Scientist: The target is a PPM-type phosphatase domain-containing protein from Acidobacteriota.

Target sequence: MLRAFATTDRGPIRRTNEDAFVIDDELGVLIVADGMGGHAAGEVASRLAVEAIVGFLKRSHGEHEYSWPYGIEPHLSLNGNRLRTAIHLANRRVFRAGESHDEYTGMGTTVVCALIAGHQMIVGHVGDSRLYLLRDGLLTQTTQDDSWAAMVLGSSAFGPDAAQQHPMRNVLTNVLGAREQTDVHLQEQILAEGDRLLLCTDGLHGTLDLDALAAVLAEGTDARECADALVKKAIDGGTRDNVTALVAFCEGASHG

Starting nanobody sequence: EVQLVESGGGLVQAGGSLRLSCAASGSISGIDWMGWYRQAPGKQRVVVASISGGGSTFYSNSVKGRFTISRDNAKNTVYLQMNSLKPEDTAVYYCWLAKNLKYAYWGQGTQVTVSS

Colleague: All the structures and binding effects here are computed predictions, not experimental measurements.

Scientist: Numbering each chain sequentially, the first trial is K102Y, in the binder's CDR3 loop. Does it damage binding?

Colleague: The starting design, our reference, has no reliable placement on the target, so the contacts of Lys102 are unknown. The replacement does damage predicted binding. The tyrosine variant cannot be placed reliably either, leaving no contacts to explain the loss. Lys102 stays.

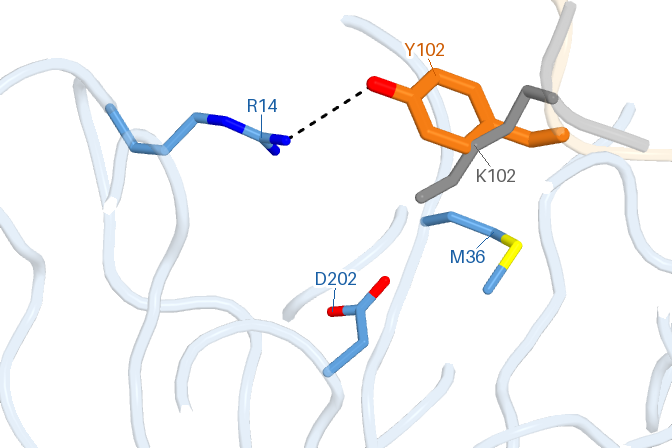
K102Y with target Arg14, Met36 and Asp202; close-ups show the old side chain in gray, the new one in orange and target residues in blue. Throughout, dashed lines are the polar contacts of just the one model drawn; the text goes by what most predictions agree on, which may be fewer bonds.

Scientist: Would S27E, in CDR1, hurt the binder's grip?

Colleague: What Ser27 touches is equally uncertain, but no, predicted binding holds steady. Glu27 makes no consistent contact with the target, which may be why the added charge matters so little. The reference keeps serine.

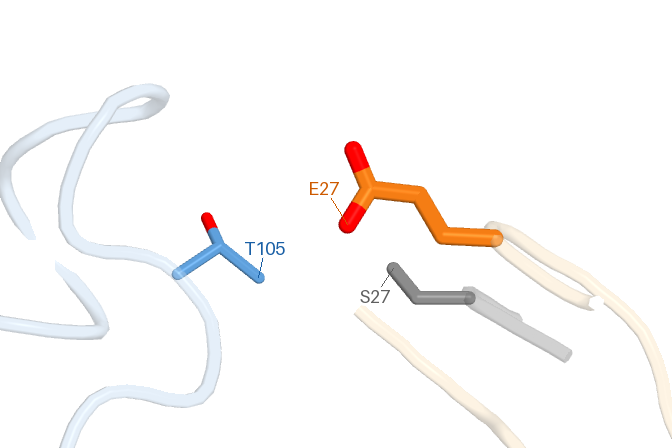
S27E, shown with target Thr105.

Scientist: Would F58I, in CDR2, make a stronger or a weaker candidate?

Colleague: Phe58 has no dependable contacts to go by in this reference. The variant seems neither stronger nor weaker in the predictions. Its position on the target remains unresolved, so I cannot say what trading a ring for a branched chain does locally. It is not carried forward.

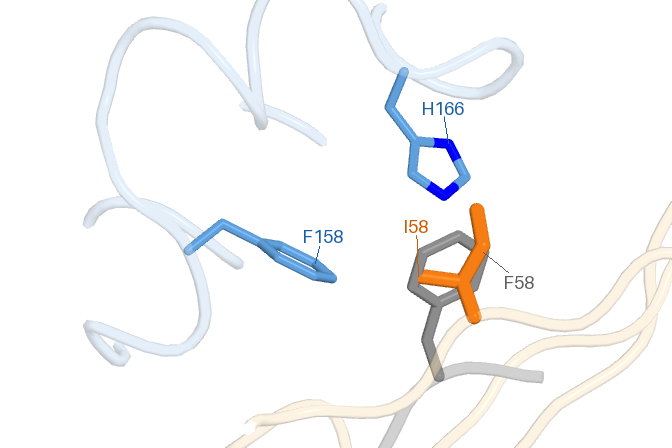
F58I, shown with target Phe158 and His166.

Scientist: Is the interaction likely to be reinforced by A104Y, in CDR3?

Colleague: The partners of Ala104 are also unknown at this stage. No, the interaction is predicted to be undermined. Tyrosine needs much more room than alanine, but with neither design securely placed, crowding is only a guess. The reference is unchanged.

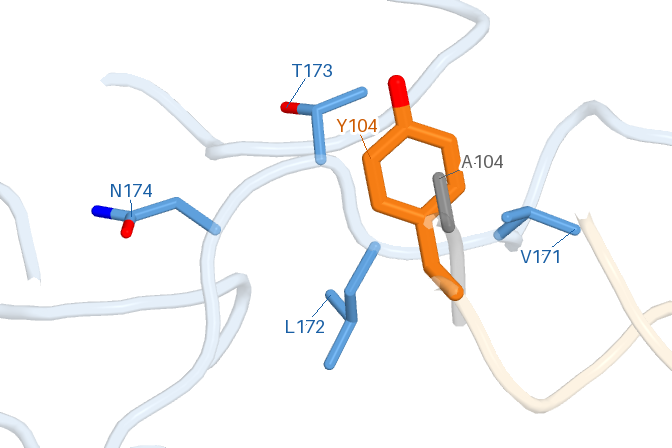
A104Y, shown with target Val171, Leu172, Thr173 and Asn174.

Scientist: K102E reverses the charge of that CDR3 lysine whose contacts are unknown. How would you characterise its effect?

Colleague: Favourable: predicted binding improves, and this becomes the reference. The binder now has a credible placement, with the backbone of Glu102 hydrogen-bonded to the backbone of target Leu172. Lysine and tyrosine have the same backbone groups, so that bond alone does not explain the preference. Glutamate may help indirectly, by letting the loop settle against the target.

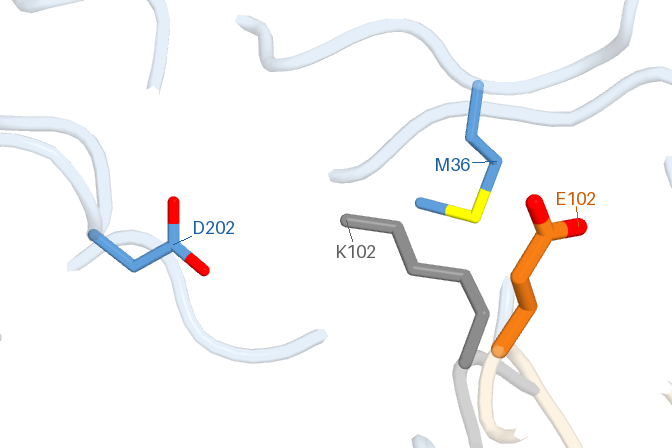
K102E, shown with target Met36 and Asp202.

Scientist: Any binding penalty from E102R, which replaces the residue making that bond to target Leu172?

Colleague: Yes, a predicted penalty, and the placement becomes uncertain again. Both arginine and lysine fare worse than glutamate, suggesting that a long, positively charged side chain is unwelcome here. Glu102 stays.

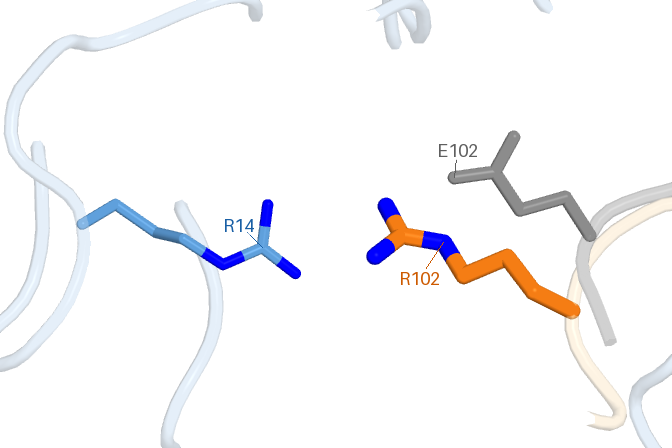
E102R, shown with target Arg14.

Scientist: Assess whether S50K, in CDR2, damages binding.

Colleague: Ser50 has no persistent contact with the target in the reference. The replacement does damage predicted binding, and severely. No trustworthy bound arrangement emerges. One possibility is that serine occupies a space too confined for a long, charged side chain. A residue without contacts is not necessarily free to change, and the reference keeps Ser50.

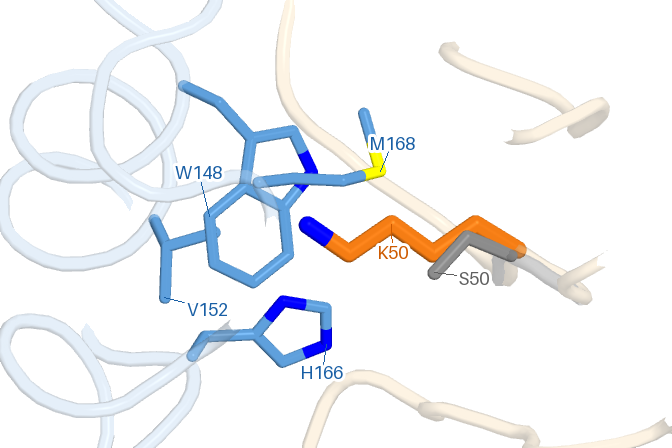
S50K laid onto the reference's pose, with target Trp148, Val152, His166 and Met168.

Scientist: Would S50R, replacing that same serine with arginine, hurt the grip?

Colleague: Yes, it is expected to weaken binding greatly, again with no clear placement. The nearby target surface, including Trp148, Val152 and Met168, is largely hydrophobic. Arginine and lysine may both be too long for it, and burying their charge would be costly. This variant is dropped too.

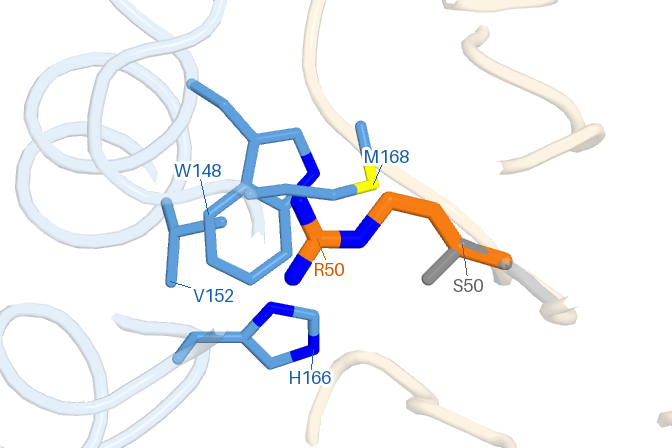
S50R laid onto the reference's pose, with target Trp148, Val152, His166 and Met168.

Scientist: Y103F removes a hydroxyl group in CDR3. Is that a stronger or a weaker candidate?

Colleague: Tyr103 nestles against target Met36, Leu172, Val175 and Ala178, and hydrogen-bonds to the backbone of target Gly106. The variant seems equivalent in predicted binding. Phe103 keeps those hydrophobic partners and loses the hydrogen bond, so the packing probably matters more than the hydroxyl. With no gain, the reference retains tyrosine.

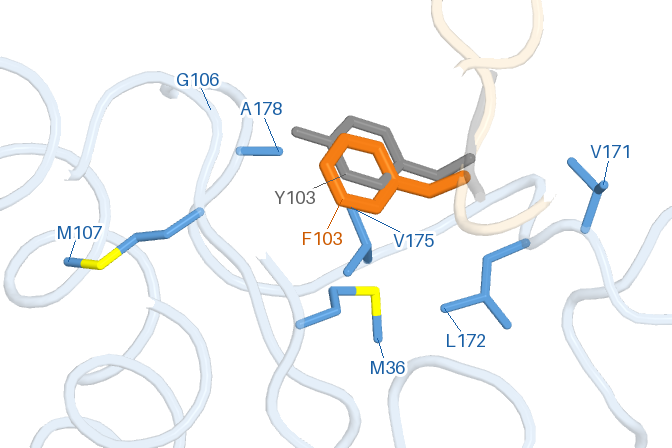
Y103F, shown with target Met36, Gly106, Leu172, Val175 and Ala178.

Scientist: Is Y103D likely to reinforce the interaction, with aspartate where the ring meets that hydrophobic patch?

Colleague: No, the prediction is that it badly undermines it, and the binder no longer has a well-defined position. Aspartate is short and charged, so it probably gives up the packing while putting a carboxylate among nonpolar groups that cannot compensate for lost water. Tyr103 stays.

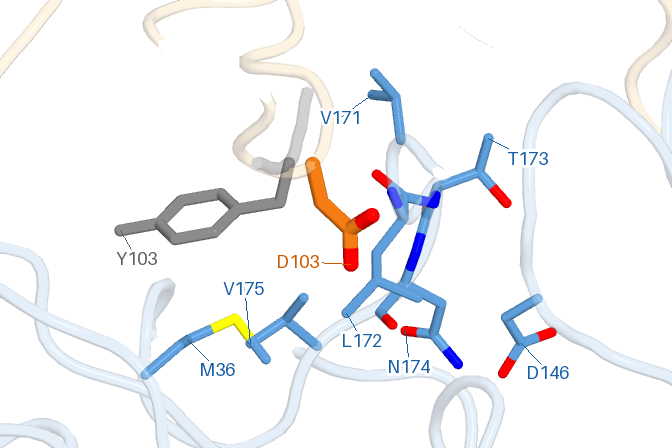
Y103D laid onto the reference's pose, with target Met36, Asp146, Leu172 and Val175.

Scientist: Characterise E102P, which puts proline where the binder's backbone bonds to target Leu172.

Colleague: Very unfavourable: modelled binding suffers heavily, and no reliable complex is found. Proline has no backbone amide hydrogen to donate and restricts the shapes a loop can adopt. Either feature could disrupt the pairing with the target's backbone. The reference keeps Glu102.

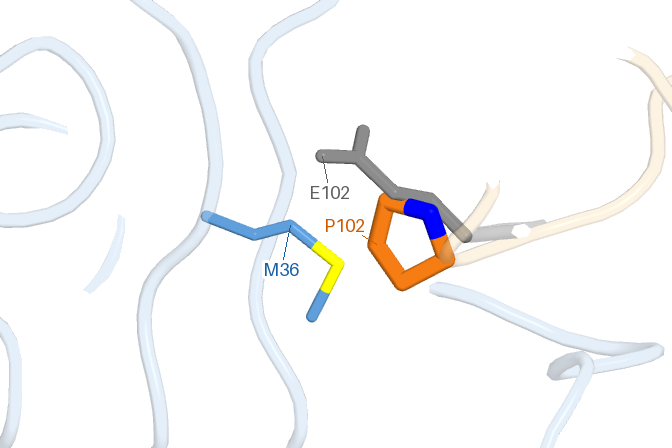
E102P, shown with target Met36.

Scientist: Any penalty from Y103M, exchanging the ring on the target's hydrophobic patch for a flexible chain?

Colleague: None is predicted, and no bonus either. Met103 touches target Met36 and Val175, without tyrosine's contacts to Leu172, Ala178 and Gly106. Taken with phenylalanine and aspartate, this suggests that the position needs a sizeable hydrophobic group, though not necessarily an aromatic one. Tyrosine remains in the reference.

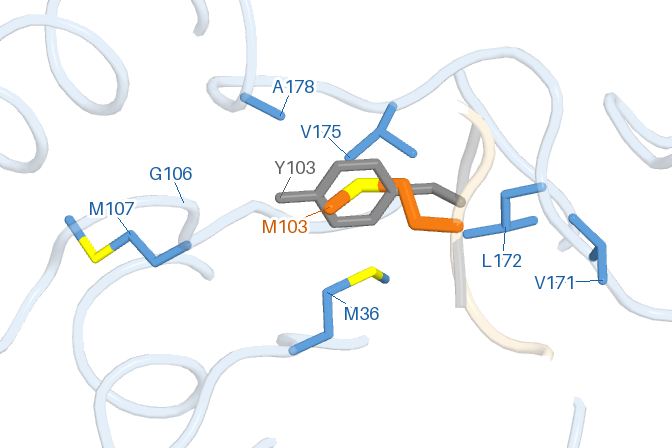
Y103M, shown with target Met36, Gly106, Leu172, Val175 and Ala178.

Scientist: Back in CDR2, does F58V damage binding?

Colleague: In the current reference, Phe58 rests against target Trp148 and Phe158. The replacement does no evident damage, as predicted binding is stable. The smaller Val58 reaches only Phe158, so the contact from this position to Trp148 appears dispensable. Valine is not adopted.

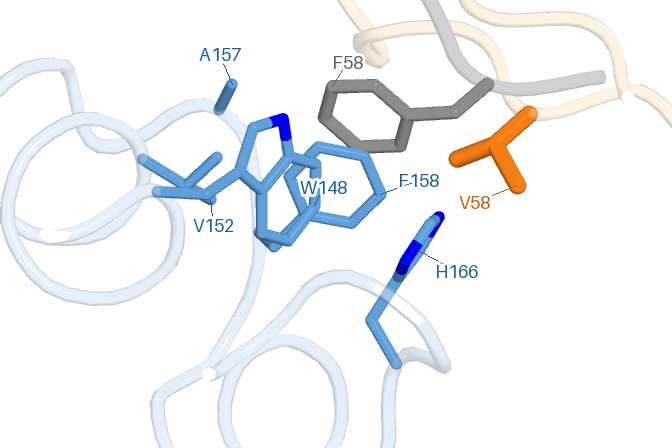
F58V, shown with target Trp148, Phe158 and His166.

Scientist: Would L101M, in CDR3, hurt the binder's hold on the target?

Colleague: Leu101 lies against target Val171. No, binding is expected to hold steady. Met101 touches target Pro167 and Met168 instead, so one hydrophobic contact may simply be traded for others of similar worth. Leu101 stays.

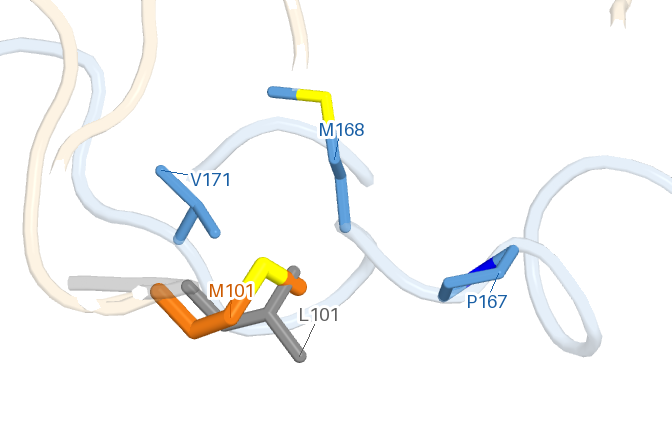
L101M, shown with target Pro167, Met168 and Val171.

Scientist: This trial is A104Y again, now with Glu102 in the binder. Stronger or weaker?

Colleague: Here Ala104 forms a backbone-to-backbone hydrogen bond with target Leu172. The variant is predicted to be much weaker, and its placement becomes unreliable. Tyrosine has now fared worse in both backgrounds. Its large, rigid ring may not fit while the two backbones stay close enough to pair. It is not kept.

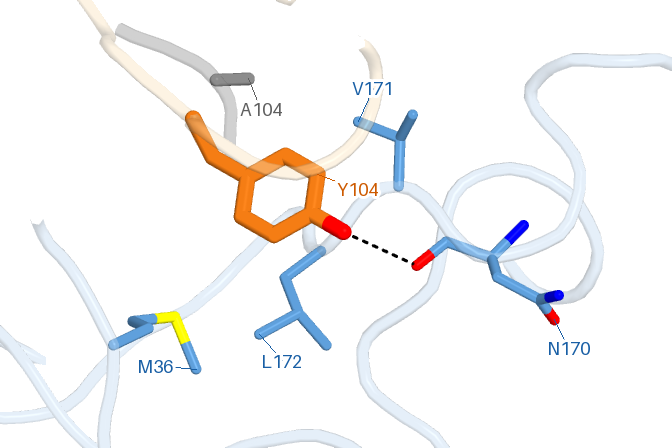
A104Y, shown with target Met36, Asn170, Val171 and Leu172.

Scientist: Is the interaction likely to be reinforced by A104L, at that same alanine bonded to target Leu172?

Colleague: Yes, greatly reinforced according to the prediction, and this becomes the reference. Leu104 preserves the backbone bond, adds packing against target Val171 and Thr173, and makes a hydrogen bond from its backbone to target Arg179. Elsewhere, the binder's Arg45 gains contact with target Met151. Leucine probably fills space that alanine leaves empty, with a shape more easily accommodated than tyrosine's. One poor result with a large residue need not mean that a position must stay small.

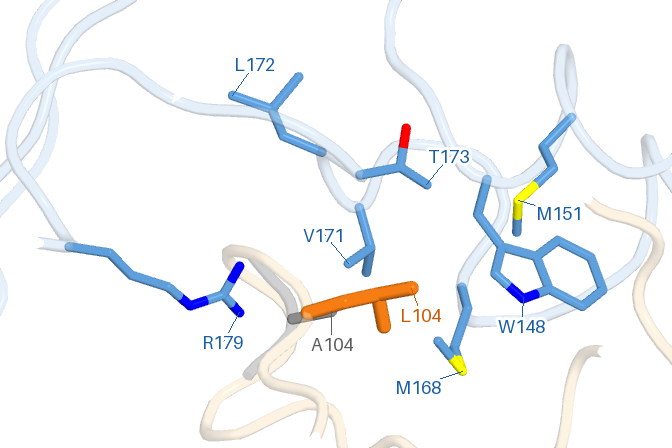
A104L, shown with target Met151, Val171, Leu172, Thr173 and Arg179.

Scientist: How would you characterise S50P, in CDR2?

Colleague: In this reference, Ser50 just grazes target His166. The effect is favourable: computed binding improves, and the variant becomes the reference. Pro50 sits against target Trp148. Proline's compact, nonpolar ring often pairs well with aromatic side chains, which may explain why it suits a site where lysine and arginine fare so badly. It could also stiffen the binder locally, though the contacts do not establish that.

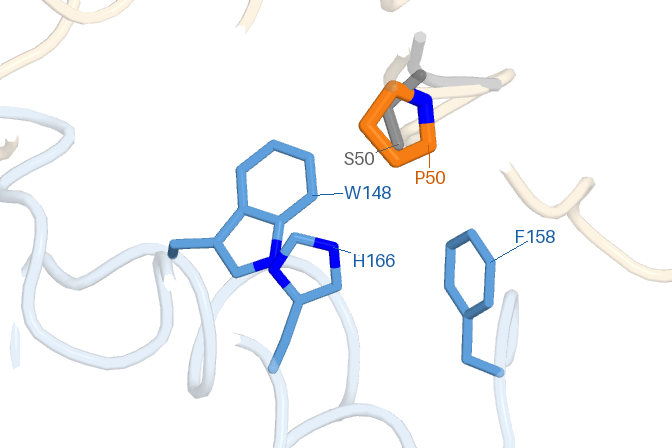
S50P, shown with target Trp148, Phe158 and His166.

Scientist: Which design is best overall?

Colleague: The one carrying K102E, A104L and S50P: EVQLVESGGGLVQAGGSLRLSCAASGSISGIDWMGWYRQAPGKQRVVVAPISGGGSTFYSNSVKGRFTISRDNAKNTVYLQMNSLKPEDTAVYYCWLAKNLEYLYWGQGTQVTVSS

It is predicted to bind far better than the starting design, although confidence in its modelled interface is only moderate.

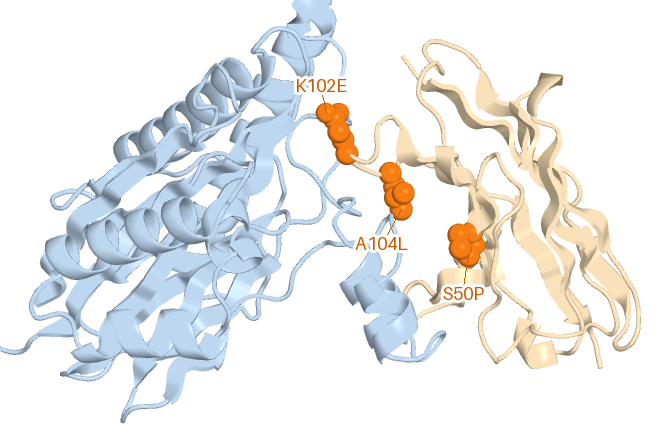
The whole final complex, with the target in pale blue, the binder in pale orange and the side chains changed by S50P, K102E and A104L as orange spheres.

Scientist: So what does this target want from a binder?

Colleague: The predictions favour a CDR3 that pairs its backbone with target Leu172, through binder positions 102 and 104, and surrounds that pairing with hydrophobic packing. Glutamate is the best residue tried at 102, although its side chain's role is unclear. Position 103 needs hydrophobic bulk against target Met36 and Val175, which tyrosine, phenylalanine and methionine supply about equally well. At 104, leucine is strongly favoured, reaching target Val171 and Thr173. Position 101 accepts leucine or methionine.

They also favour nonpolar cover for the target surface around Trp148 and Phe158. Compact proline suits binder position 50, while 58 tolerates valine as well as phenylalanine. The binder's Val47 and Trp96 also meet target Trp148, its Trp33 lies on target His166, Pro167 and Met168, and its Trp106 meets target Thr173 and Arg179. Framework residues Val46, Ser60 and Asn61 add contacts around target Ser155 and Ala157. No trial tests these supporting positions, so their preferences are unknown.

The predictions argue against long, positively charged residues at binder positions 50 and 102, proline or tyrosine at 102, aspartate at 103, and tyrosine at 104.